The binder covers a surface built from strands, neighbouring loops and some helix on a bacterial restriction endonuclease type IV Mrr domain-containing protein. The target sequence may represent just one domain.

Target: MTKAIPFYEKRIKSVLLQIGIAESTLLKTHDKVDSSTEFDLFFELDGKTYGIGAKRTLRERYKQFIKTAQMSAIDVMIEVTLGTDLTIEKANAIVNHGIYLFIADEIYHSNVDWQHMANIYSCKDLTLATLQALAKS

Starting binder, a 119-residue nanobody: QVQLQESGGGLVQSGGSLRLSCAASRNLSGLFIMGWYRQAPGNQRELVASITSSGTTNYVDSVKGRFTISRDIAENTVYLQMNSLNPEDTAVYYCKGGWPSGGTLTFYWGKGTQVTVSS

In silico complex, binder last:
């Protein structure tokens, strides 16, 4: 798991670069005083700020990311995960705190509940156009 | 590396106003996130207001309509105008800013300024 976390984050970073996020704006974060405001990736797009949490599985870590999002001065907060351990309760907690949830395409289509919930997306929709639309919400 | 210094705190009566200032030792232009946070005794630090590089502001519900965050890039200063203060606003107020260096966005905090609202 520890080795997989850096690998999954690097995959998401690669996707962001491929869809056109400028490498110069795509940064890791570090808080010298309060690590509760750290998330995996930061970037700017069209003057808006985006924060990304990238975890293969949510477990109980989604609760900390919700706190991080509430403590962060970020326009768009996104959690990217496979969704294999996603439950209705976890999904509601995440999206009701203003976080956009992107899950693996096969998981997204395996359960109509995900498709009917606002602010849950397939990772295939992780595109520049989608990111721009999220900042306008 | 970056120093943030708050000023403008103090004792004020309920219904009063204060303006907090956060002076930065580094240019506010470029990639940057600034926010005001507060911590009351016995509580965790909470976000109060934020302003992004695009100028988009956000406020927690308890301060909406009473507090205004702003910045002056030429003065390297971020402000928090606090109106209609009440005793529940009593806290140490901190500013926070983020600057990029070497592929990392590093956040810095000020040392805090005390705001005390008497009834």

Numbering is sequential along each chain and follows no antibody scheme. Structures, and whether a swap strengthens, weakens or preserves binding, are computed rather than measured.

At the start, the binder's CDR3 pairs backbone to backbone with target K28 and H30, and its K96 forms a salt bridge with target D31. CDR1 meets target F42, A73 and I74, while CDR2 reaches target E44, G47, K48, A73 and D75. Each step alters the parent sequence, the best binder so far.

## Step 1: G103→I

The binder with G103→I is predicted to be a far weaker hit than the parent sequence. G103 makes a backbone hydrogen bond with target K28, whereas the variant cannot be placed reliably. A branched side chain may hinder the backbone shape this pairing needs.

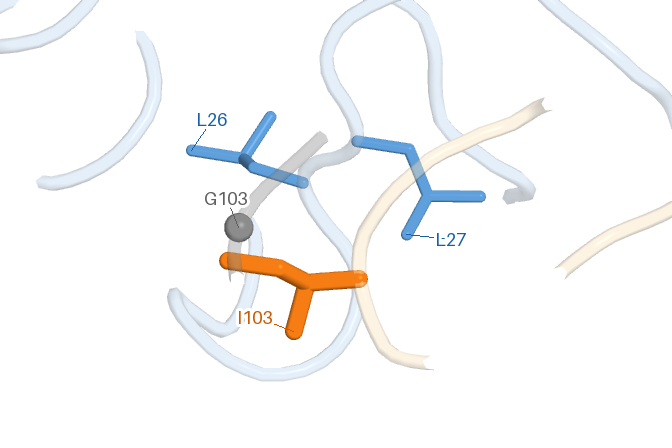
G103→I near target L26 and L27, with the old side chain gray, the new one orange and target residues blue. These views use one predicted model apiece and draw its polar contacts as dashes; the text follows the consensus of the predictions, so the two can differ.

## Step 2: I33→V

Predicted affinity with I33→V is compromised. I33 rests against target F42, A73 and I74, and valine yields no dependable binding position. Being one carbon smaller, it may fill this hydrophobic patch less well.

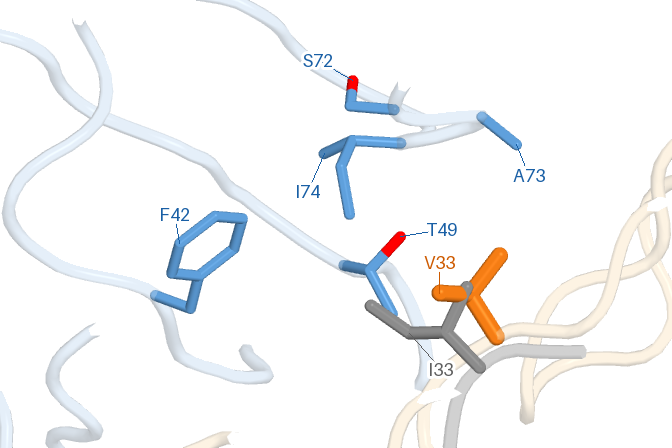
I33→V beside target F42, A73 and I74.

## Step 3: T104→R and F107→Y

Once T104→R and F107→Y are in the sequence, affinity is expected to be lower. Both original residues touch target T29, and F107 also meets target D31 and bonds to the H30 backbone. The new contacts are uncertain, so either the long, charged arginine or the added hydroxyl could be responsible.

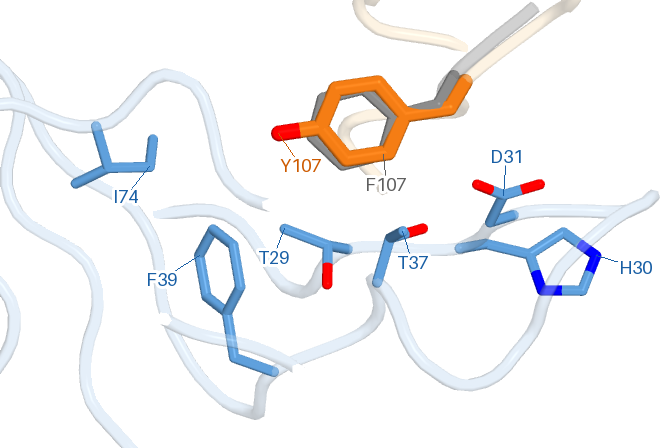
F107→Y with target T29, H30 and D31.

## Step 4: S101→E

S101→E gives a stronger predicted hit and joins the parent sequence. Neither serine nor glutamate holds a steady target contact at this CDR3 position. Elsewhere, binder L47 gains packing with target A73, T104 with target H30, and F107 adds a backbone hydrogen bond to target K32, while T52 leaves target D75. The benefit may be indirect, through how the loop sits.

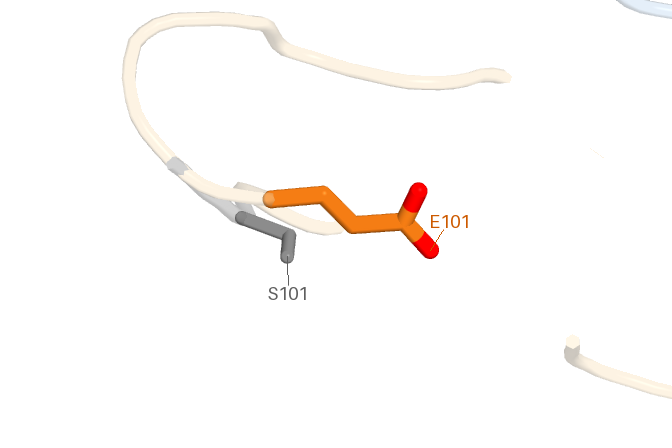
S101→E, with no target residue near enough to draw.

## Step 5: S54→L

Modelled affinity with S54→L is severely compromised. S54 in CDR2 hydrogen-bonds to the backbone of target G47, and the variant has no trustworthy placement. Leucine removes the hydroxyl and adds bulk, probably a poor match for this target loop.

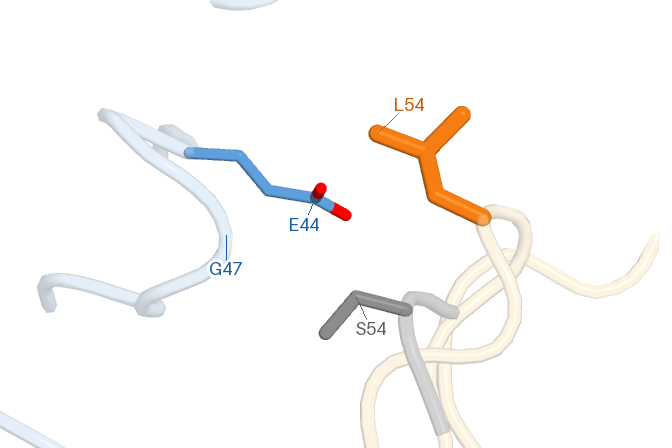
S54→L near target E44 and G47.

## Step 6: I33→W and T106→N

With I33→W and T106→N, affinity is expected to be much lower. I33 lies against target I74 and T106 against target K32, but their replacements cannot be located with confidence. Tryptophan may be too large, although its effect cannot be separated from asparagine's.

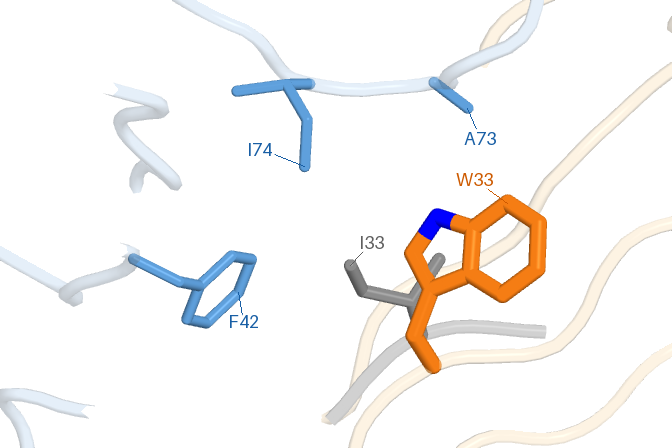
I33→W beside target F42, A73 and I74.

## Step 7: L105→I

The L105→I binder is computed to be a much weaker hit. L105 nestles against target L27, T29 and F42 while its backbone bonds to target K28 and H30. No convincing complex emerges with the similarly hydrophobic isoleucine, suggesting that side-chain shape matters here.

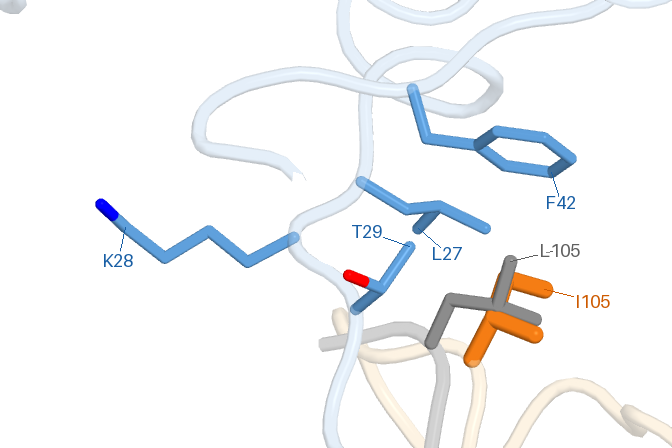
L105→I among target L27, K28, T29 and F42.

## Step 8: F32→W and G102→D

Predicted affinity improves with F32→W and G102→D, and both are carried forward. F32 in CDR1 contacts target L27 and F42, and G102 in CDR3 grazes L27, yet neither replacement keeps a steady contact. Instead, binder L31 covers target F42 and binder P100 covers target L27. Binder Q1 gains a hydrogen bond to target K32, while S53 loses one to target E44. The loops seem to repack, and neither swap can be credited alone.

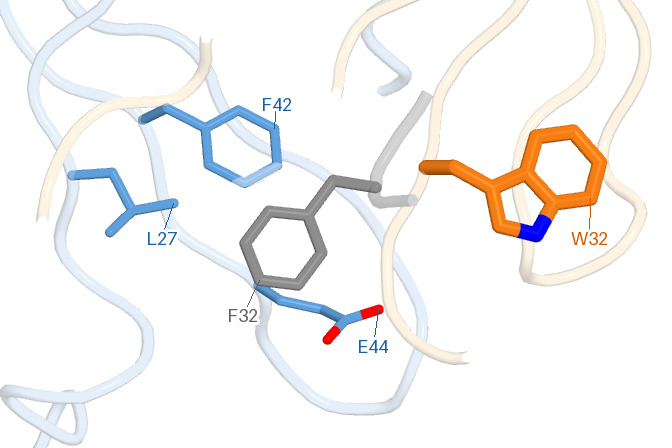
F32→W near target L27, F42 and E44.

## Step 9: G103→F and F107→K

Once G103→F and F107→K are present, computed affinity falls steeply. Between them, G103 and F107 bond to the backbone of target K28, H30 and K32, and F107 leans on target T29 and D31. The variant's position is unresolved. Added bulk at 103 or loss of the ring at 107 could disturb the strand pairing.

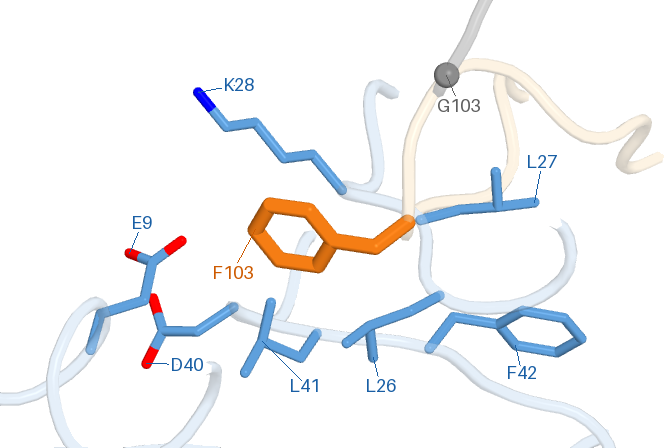
G103→F, overlaid on the earlier design's pose, near target L26, L27 and K28.

## Step 10: I33→K and P100→A

I33→K with P100→A makes a far weaker predicted hit. I33 contacts target F42 and A73, P100 covers target L27, and the variant finds no reliable fit. Burying a charge may be costly, as may losing proline's packing and stiffness.

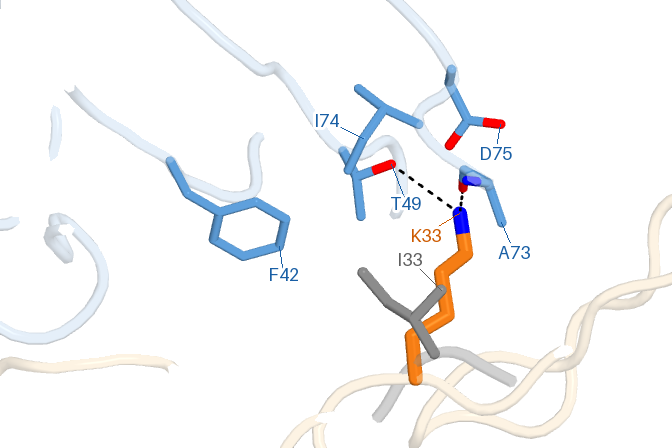
I33→K beside target F42, T49 and A73.

## Step 11: S50→L and N58→E

Modelled affinity suffers badly with S50→L and N58→E. In CDR2, S50 sits against target A73 and N58 brushes target D75. The new arrangement is uncertain, but leucine could crowd the alanine and glutamate could repel the aspartate.

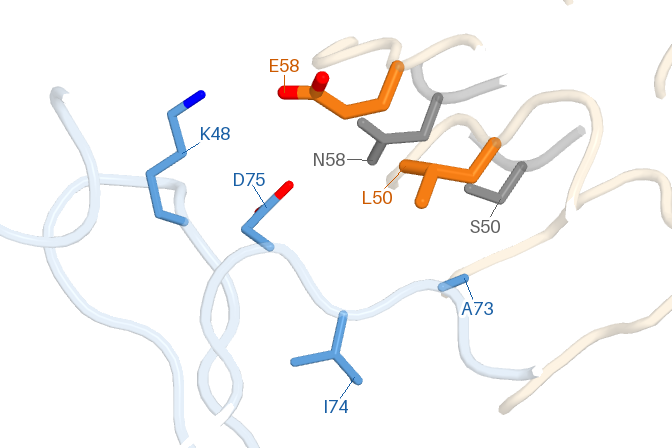
S50→L and N58→E near target K48, A73 and D75.

## Step 12: L31→F and I33→E

With L31→F and I33→E in place, affinity is expected to be far lower. L31 touches target F42 and E44, and I33 touches target F42 and A73. The variant has no clear binding mode, perhaps because a larger ring or a negative charge fits poorly around F42.

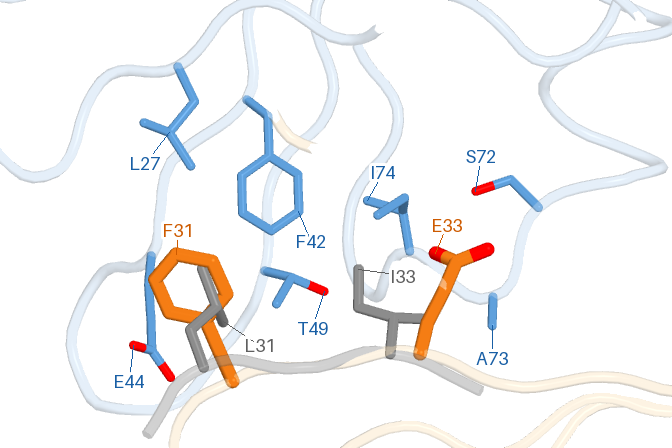
L31→F and I33→E with target F42, E44 and A73.

## Step 13: L105→H

The binder carrying L105→H is a much weaker hit in the predictions. L105 lies on target L27 and F42 within the paired strand, while histidine's contacts cannot be established. Its flat, polar ring probably suits these nonpolar neighbours poorly.

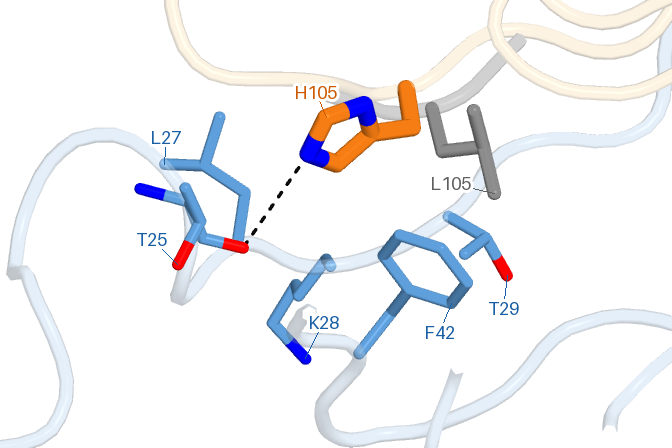
L105→H among target L27, K28 and F42.

## Step 14: T104→S and F107→Y

Computed affinity for T104→S with F107→Y is heavily compromised. T104 meets target T29 and H30, F107 meets target T29 and D31, and the variant lacks a credible placement. Tyrosine also features in step 3, which casts suspicion on it, but losing threonine's methyl group may matter too.

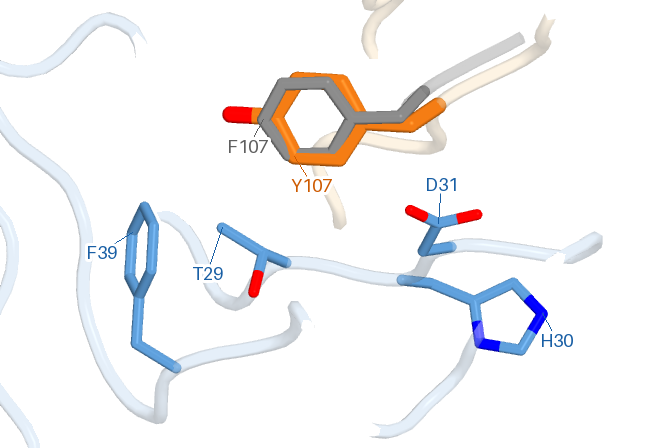
F107→Y near target T29, H30, D31 and F39.

## Step 15: I33→R

Once I33→R is in the sequence, predicted affinity is far lower. Isoleucine's packing against target F42 and A73 gives way to an undefined interface. Taken with valine's result, this suggests the site needs both a nonpolar side chain and a close match in size.

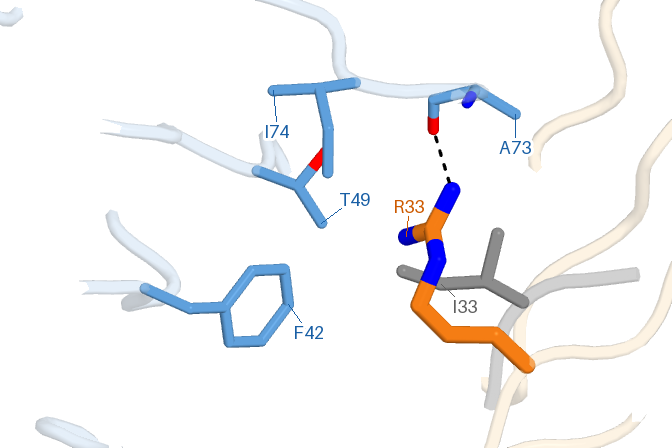
I33→R beside target F42, A73 and I74.

## Step 16: T52→S and T56→N

The binder with T52→S and T56→N is a stronger predicted hit, and both CDR2 swaps are kept. T52 only skims target T49 and A73, and serine makes no lasting contact. T56 grazes target K48 and D75, whereas asparagine packs against K48 and hydrogen-bonds to D75. Binder Q1 and F107 lose their bonds to target K32. The amide's reach plausibly explains the gain, though neither swap is tested alone.

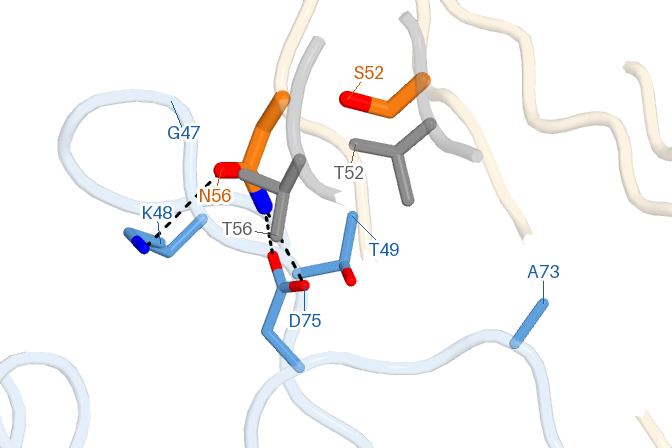
T52→S and T56→N near target K48, T49, A73 and D75.

## Step 17: N56→Y and L105→T

Modelled affinity with N56→Y and L105→T is sharply reduced. N56 engages target K48 and D75, L105 covers target L27 and F42, and the variant cannot be positioned securely. Tyrosine may be too long to keep the hydrogen bond, and threonine too short and polar to replace leucine.

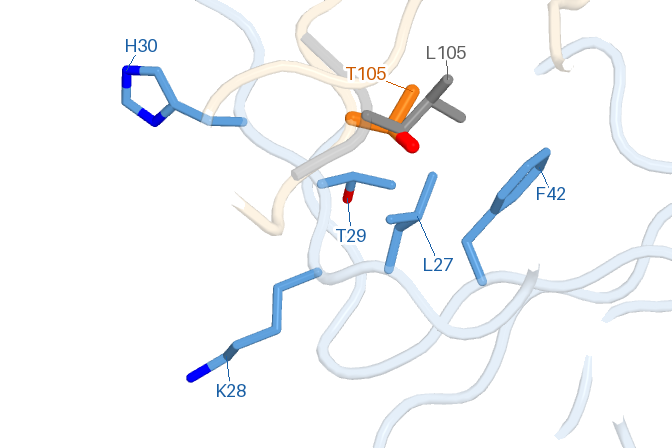
L105→T among target L27, K28, H30 and F42.

## The resulting binder

The best design carries F32→W, T52→S, T56→N, S101→E and G102→D. It is predicted to bind far better than the starting nanobody, with moderate confidence in the modelled interface.

Final sequence: QVQLQESGGGLVQSGGSLRLSCAASRNLSGLWIMGWYRQAPGNQRELVASISSSGNTNYVDSVKGRFTISRDIAENTVYLQMNSLNPEDTAVYYCKGGWPEDGTLTFYWGKGTQVTVSS

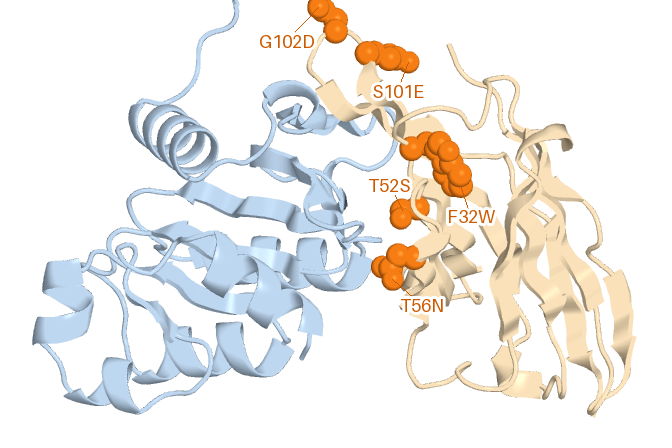
The whole final complex, with the target pale blue, the binder pale orange and side chains that differ from the start as orange spheres.

## What this target wants

The predictions favor a CDR3 that pairs with the target backbone at K28 and H30, using glycine at 103, leucine at 105 over target L27 and F42, and threonine at 104 and phenylalanine at 107 beside target T29. Binder L31 and P100 add hydrophobic cover. Binder K96 and W109 engage target D31, and Y37 engages target M71, though no swap tests these three.

At binder position 33, isoleucine is favored over every alternative tried, although its partner in the final model is target T49. In CDR2, the predictions favor small polar side chains: S50 against target A73, S54 bonding to target G47, and N56 and N58 bonding to target D75. The acidic residues accepted at binder positions 101 and 102 make no steady target contact.

Single swaps argue against shrinking position 33 or giving it arginine, reshaping leucine 105, and putting bulky hydrophobic residues at 54 or 103. Paired swaps suggest, less firmly, avoiding other charged or large residues at 33, tyrosine or lysine at 107, bulk at 50 or 56, and an acid facing target D75.